# Side-chain swaps in an antibody Fv against SPT4

The target is transcription elongation factor SPT4 from Kluyveromyces lactis: MSTDRACMLCGLVQSTAEFNRNGCPNCQSIFEEAGVSAVECTSPSFEGLVGMCKPSRSWVARWMSIDSYIPGMYAVKIDGRLPIEVTELLPHYKPRDGSQVD

The starting Fv, with its heavy chain (HC) and light chain (LC) each numbered sequentially, is: VH: EVQLVQSGAEVKKPGSSVKVSCKASGGNFRREAFSWVRQAPGQGLEWMGGIRPIYGTGNYAQKFQGRVTITADESTSTAYMELSSLRSEDTAVYYCARVQGITLVIDSWGQGTLVTVSS VL: NFMLTQPHSVSESPGKTVTISCTRSSGSIEDNDVYWYQQRPGSAPTTVIYRNDKRPSGVPDRFSGSIDSSSNSASLTISGLKTEDEADYYCQSQDYDLNVRVFGGGTKLTVL

Every structure and every change in binding described here is a computer prediction, not a measurement.

Step 1. LC E30T, in CDR-L1, leaves computed binding about the same. The glutamate rests against target S2 and A17, which the shorter threonine only grazes. That packing may matter little, or a new salt bridge from LC D53 to target R21 may compensate. The starting design remains the current lead.

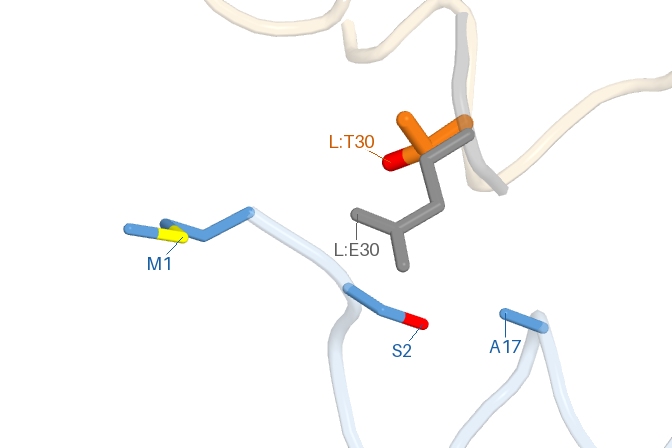
LC E30T beside target M1, S2 and A17, with the old side chain gray, the new one orange and target residues blue. The close-ups each come from a single predicted structure, whose polar contacts are dashed; only those that persist from model to model count as bonds in the text.

Step 2. HC I102K, in CDR-H3, sends computed binding down. Lysine lies against target E32 and G35, as isoleucine does, and adds a salt bridge to E32. One possible reason for the drop is that the bridge does not repay the cost of drawing a charge out of water. Isoleucine stays.

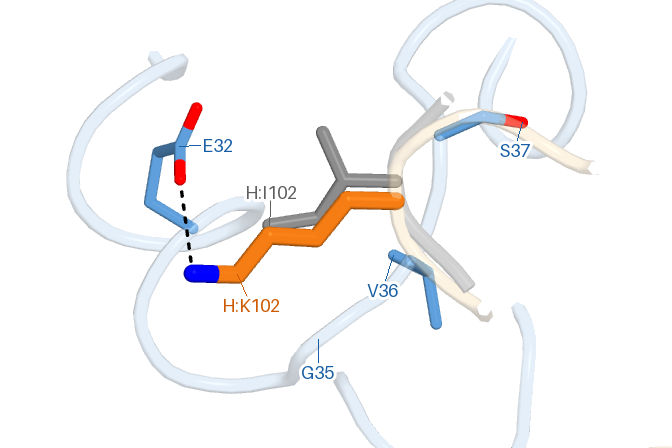
HC I102K with target E32, G35, V36 and S37.

Step 3. With HC Y55R, in CDR-H2, computed binding goes up. Tyrosine leans on target I84 and hydrogen-bonds to its backbone. Arginine instead lies along target E85 and forms salt bridges with E40 and E85. HC R52 already pairs with both glutamates, so this acidic patch appears to welcome further positive charge. The variant becomes the current lead.

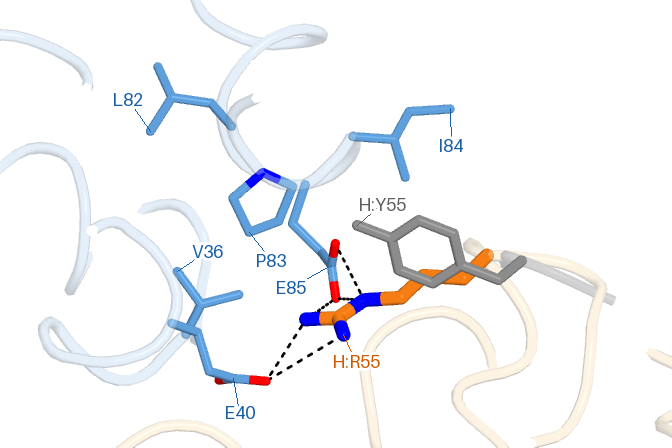
HC Y55R with target E40, P83, I84 and E85.

Step 4. Computed binding goes down with HC R30N + HC R55N + LC S28F. The short, neutral asparagines give up the salt bridges from HC 30, in CDR-H1, to target E88 and from HC 55 to target E40 and E85. HC R31 also loses its bridge to E88. The phenylalanine in CDR-L1 settles against target M1 and T3, but the lost charge pairs probably outweigh it. None of the swaps is kept.

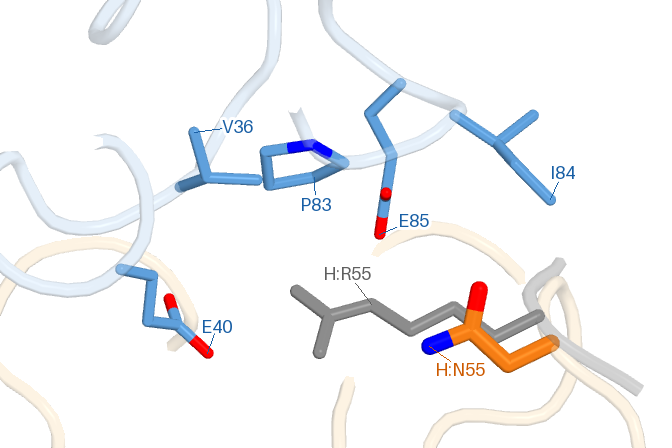
HC R55N with target E40, P83, I84 and E85.

Step 5. HC P53V, in CDR-H2, makes no real difference to computed binding. Neither residue has a lasting contact with the target. Nearby, HC R52 gains a hydrogen bond to the target G35 backbone while HC I54 comes away from target I84, shifts that may cancel. Proline is retained.

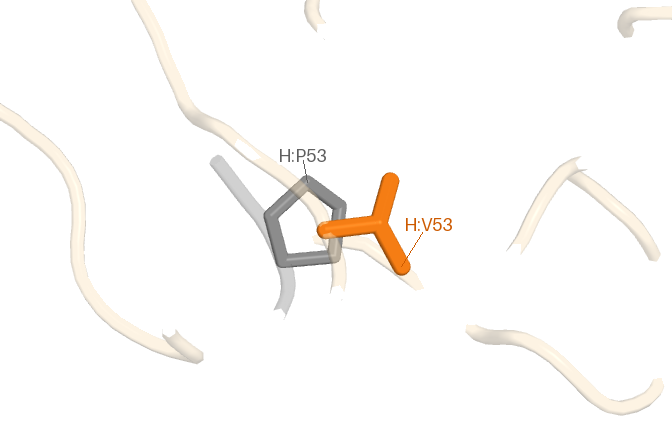
HC P53V, with no target residue near enough to draw.

Step 6. HC G101Q, in CDR-H3, lowers computed binding. The backbone hydrogen bond with target S37 survives, and glutamine adds packing and a hydrogen bond at target G35, so the contacts do not explain the loss. Glycine may allow a loop shape that a larger residue strains, and it stays.

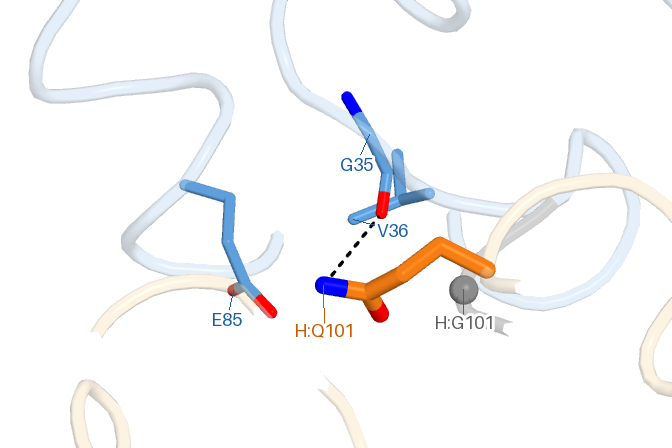
HC G101Q with target G35, V36 and E85.

Step 7. After HC R31W + LC S28F + LC D33L, computed binding holds level. In CDR-H1, tryptophan trades arginine's salt bridge to target E88 and hydrogen bonds to the A34 and E85 backbones for packing against E85. HC R30 loses E88 too. In CDR-L1, phenylalanine meets target M1 and T3, and leucine takes aspartate's place against target N20. The LC gains may offset the HC losses. The current lead stands.

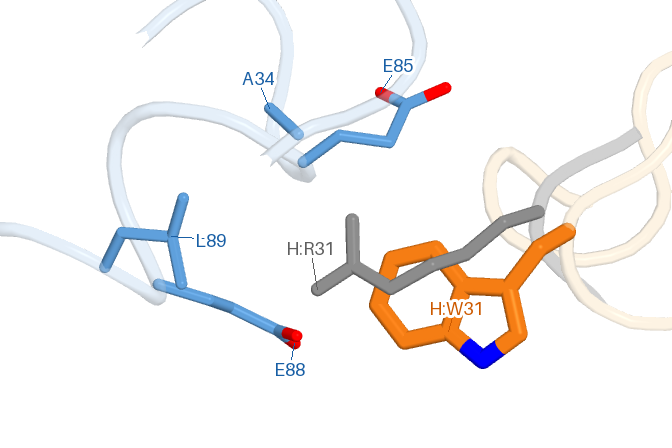
HC R31W with target A34, E85, E88 and L89.

Step 8. HC R31N + HC I102L + LC E30H brings computed binding down. Asparagine keeps none of arginine's links to target A34, E85 and E88. Leucine still touches target E32 and makes a backbone hydrogen bond with G35, while histidine exchanges target S2 for A17 and R21. The loss at HC 31 is a plausible cause, though it is not tested alone. The set is dropped.

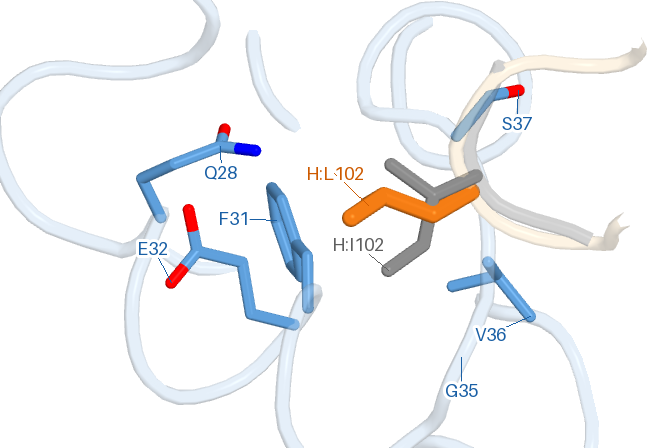
HC I102L with target F31, E32, G35 and V36.

Step 9. Computed binding hardly moves with HC I102T + LC N32D + LC D33N. Threonine, branched like isoleucine, preserves the fit against target E32 and G35 and also reaches V36, suggesting that a small polar group is tolerated. In CDR-L1, position 32 still skims target N20 and position 33 still rests on it. Nothing is carried forward.

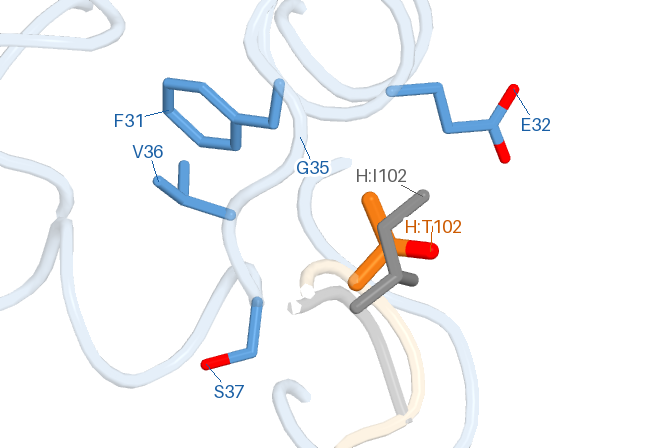
HC I102T with target E32, G35, V36 and S37.

Step 10. With HC I54F + LC E30G + LC N32D, computed binding goes down. The CDR-H2 phenylalanine covers target I84 and E85, like isoleucine, and extends to E88, which loses its salt bridges to HC R30 and R31. Glycine forfeits the contact with target S2, and LC D32 remains at the fringe of target N20. Either loss could contribute, and the swaps are discarded.

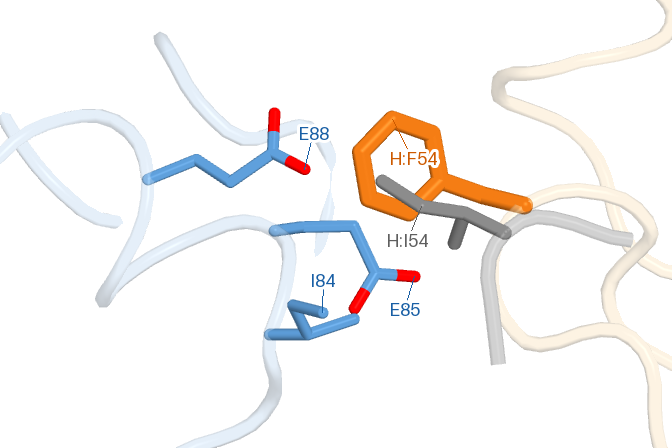
HC I54F with target I84, E85 and E88.

Step 11. HC L104R, in CDR-H3, leaves computed binding essentially unchanged. Arginine maintains leucine's contact with target S37 and adds a salt bridge to E40, while HC R31 and LC R51 lose hydrogen bonds to the target backbone. With HC R52 and R55 already paired to E40, another arginine may have little to add. Leucine stays.

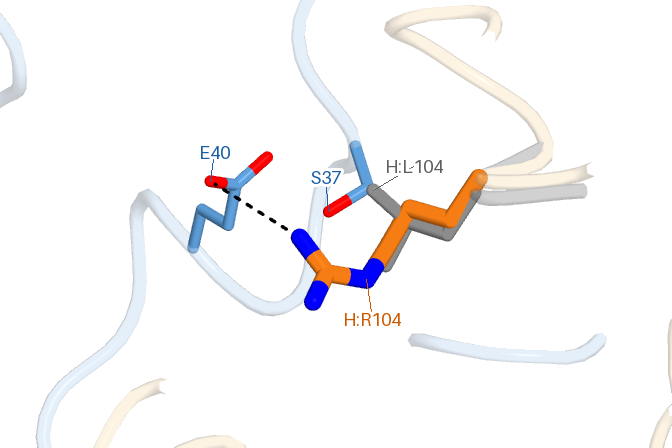
HC L104R with target S37 and E40.

Step 12. HC I54F + HC I102A + LC E30R takes computed binding down. Phenylalanine again reaches target E88, and the bridges from HC R30 to E88 and from HC R52 to target E85 disappear. Alanine touches target E32 but no longer G35, and the LC arginine lies against target A17 instead of S2. Thinner packing at HC 102 may be part of the cause. The current lead is unaltered.

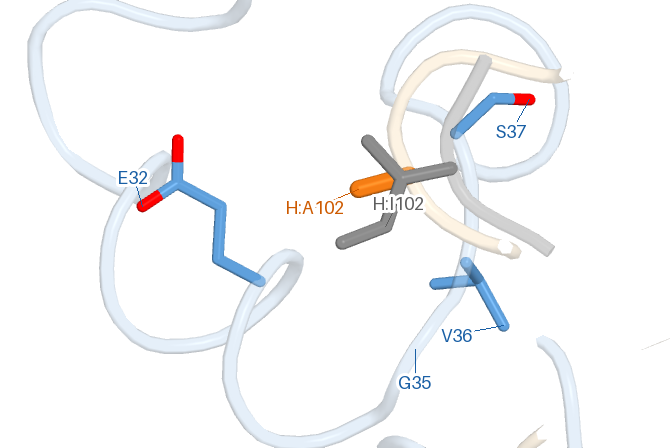
HC I102A with target E32, G35, V36 and S37.

Step 13. HC I54F alone keeps computed binding about where it is. The ring's added contact with target E88 seems to balance the loss of the HC R30 and R52 bridges to target E88 and E85, respectively. The declines in steps 10 and 12 therefore probably involve the accompanying swaps. Isoleucine is retained.

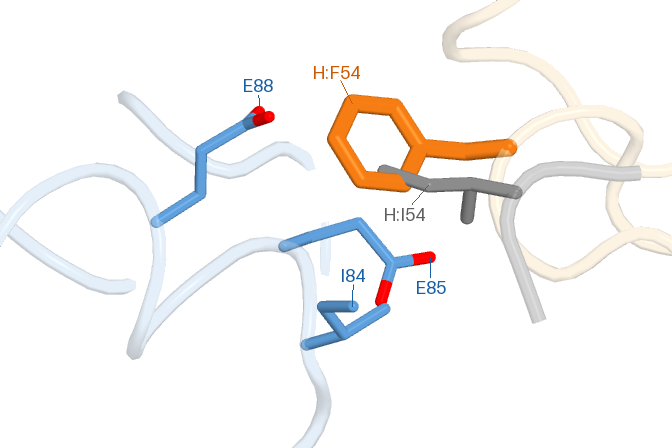
HC I54F beside target I84, E85 and E88.

Step 14. Computed binding goes up slightly with LC N32F. Like asparagine, phenylalanine only brushes target N20, but LC Y96 in CDR-L3 now presses against that residue. The benefit may be indirect, with the ring helping to position neighboring side chains, although the same Y96 contact brings no gain in step 9. This becomes the current lead.

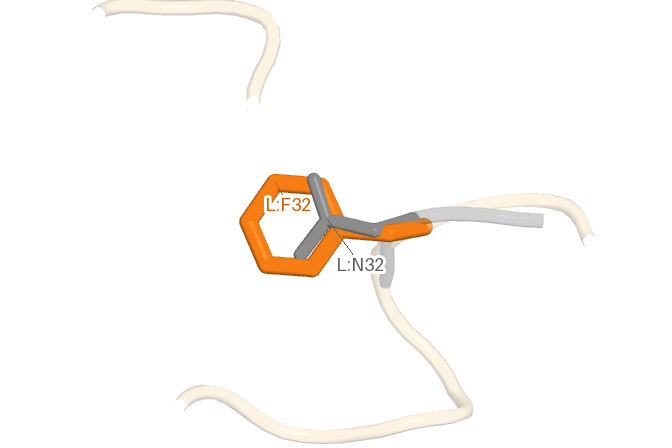
LC N32F, with no target residue near enough to draw.

Step 15. HC I54M + HC I102A + HC L104R pushes computed binding down. Methionine holds target E85 but lets go of I84, and alanine only skirts the target's E32 and G35. Arginine adds a hydrogen bond to target S37 and a salt bridge to E40. Both variants with alanine at HC 102 fare worse, hinting that the position needs some bulk, though neither isolates it. These swaps are left behind.

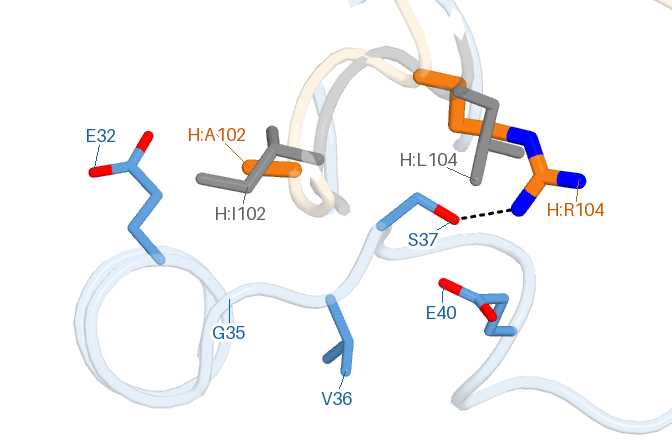
HC I102A + HC L104R with target E32, G35, S37 and E40.

Step 16. HC P53V, now alongside LC F32, leaves computed binding flat. Valine, like proline, makes no persistent target contact. HC R52, R55 and I102 pick up contacts with target G35, P83 and V36, respectively, without evident benefit. Proline stays.

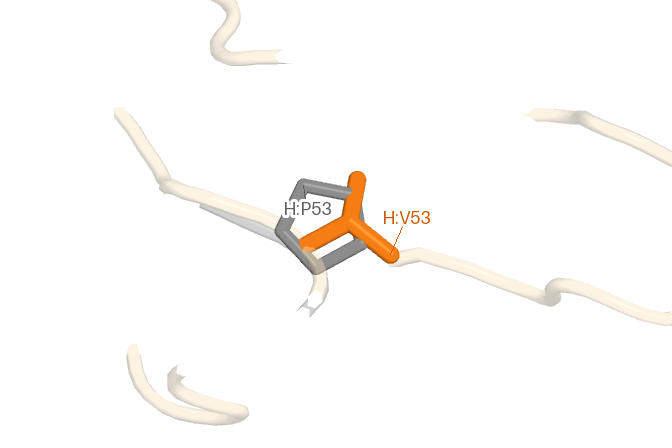
HC P53V, with no target residue in drawing range.

Step 17. HC Q100D + LC D33N + LC K54E nudges computed binding up. Neither HC 100 in CDR-H3 nor LC 54 in CDR-L2 engages the target steadily, before or after, and LC N33 rests on target N20 as the aspartate does. LC Y96 gains a hydrogen bond to N20 while LC R51 loses its bond to that residue's backbone, and LC D31 closes against target T3. These adjustments may explain the small gain, but no single swap can be credited. All three enter the current lead.

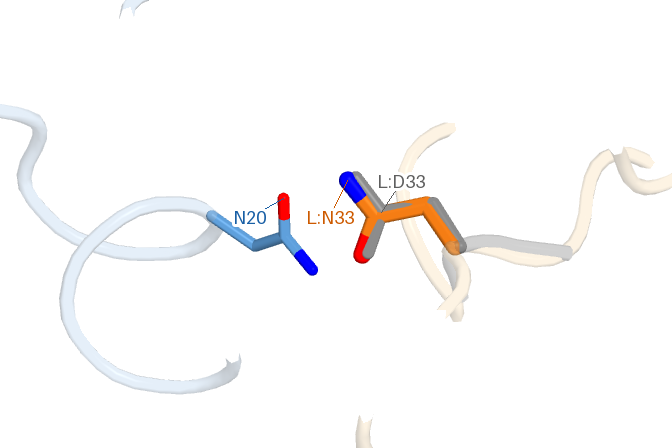
LC D33N with target N20.

Step 18. With LC Y96W, in CDR-L3, computed binding goes down slightly. Tryptophan still sits against target N20 and V39 but lacks tyrosine's hydrogen bond to N20, which suggests that the bond makes a modest contribution. Tyrosine is kept.

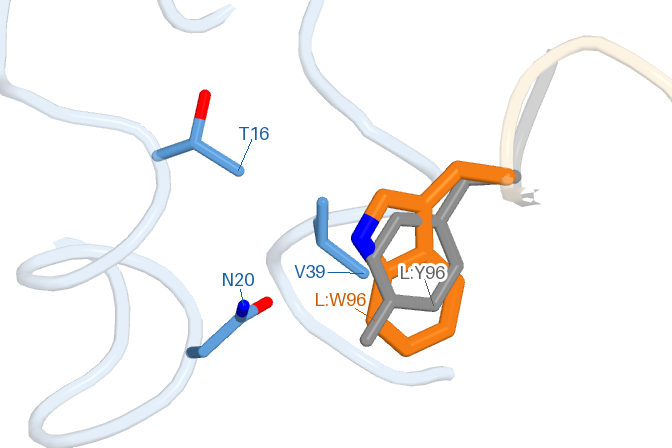
LC Y96W with target T16, N20 and V39.

The best design comes from step 17 and carries HC Y55R + HC Q100D + LC N32F + LC D33N + LC K54E. Its interface is confidently predicted, and its computed binding is far above that of the start. Its sequence is: VH: EVQLVQSGAEVKKPGSSVKVSCKASGGNFRREAFSWVRQAPGQGLEWMGGIRPIRGTGNYAQKFQGRVTITADESTSTAYMELSSLRSEDTAVYYCARVDGITLVIDSWGQGTLVTVSS VL: NFMLTQPHSVSESPGKTVTISCTRSSGSIEDFNVYWYQQRPGSAPTTVIYRNDERPSGVPDRFSGSIDSSSNSASLTISGLKTEDEADYYCQSQDYDLNVRVFGGGTKLTVL

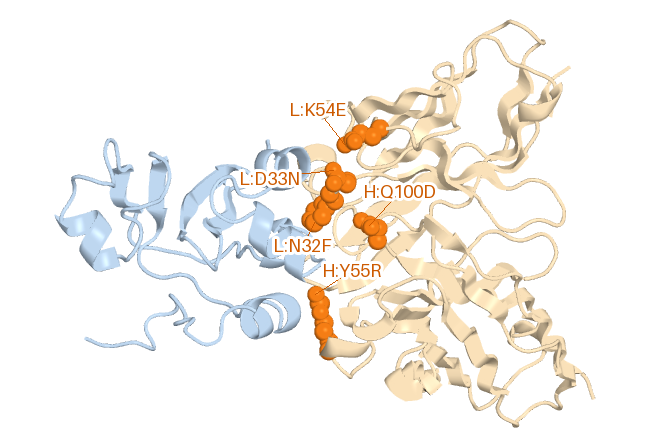
The whole final complex, with the target pale blue, the binder pale orange and side chains that differ from the start as orange spheres.

Against this target, the predictions favor arginines at HC 52 and 55 facing target E40 and E85, with HC Y55R the clearest single gain. HC R30 and R31 extend that charge pairing to target E88, though their bridges can be lost without penalty when other contacts are gained. The modelled interface also favors a hydrophobic residue at HC 54 against target I84 and E85, glycine at HC 101 beside target S37, and an uncharged, branched residue such as isoleucine at HC 102 against target E32 and G35. HC 104 accepts leucine or arginine.

On the LC side, the predicted interface rests on D31 hydrogen-bonding to target S2 and T3, D97 pairing with target R5, and N33 and Y96 meeting target N20. Phenylalanine at LC 32 helps slightly, as does keeping tyrosine over tryptophan at LC 96. The predictions argue against glutamine at HC 101 and lysine at HC 102 and, less certainly, against alanine at HC 102 or asparagine in place of the arginines at HC 30, 31 and 55. An added contact, even a salt bridge, does not reliably raise computed binding.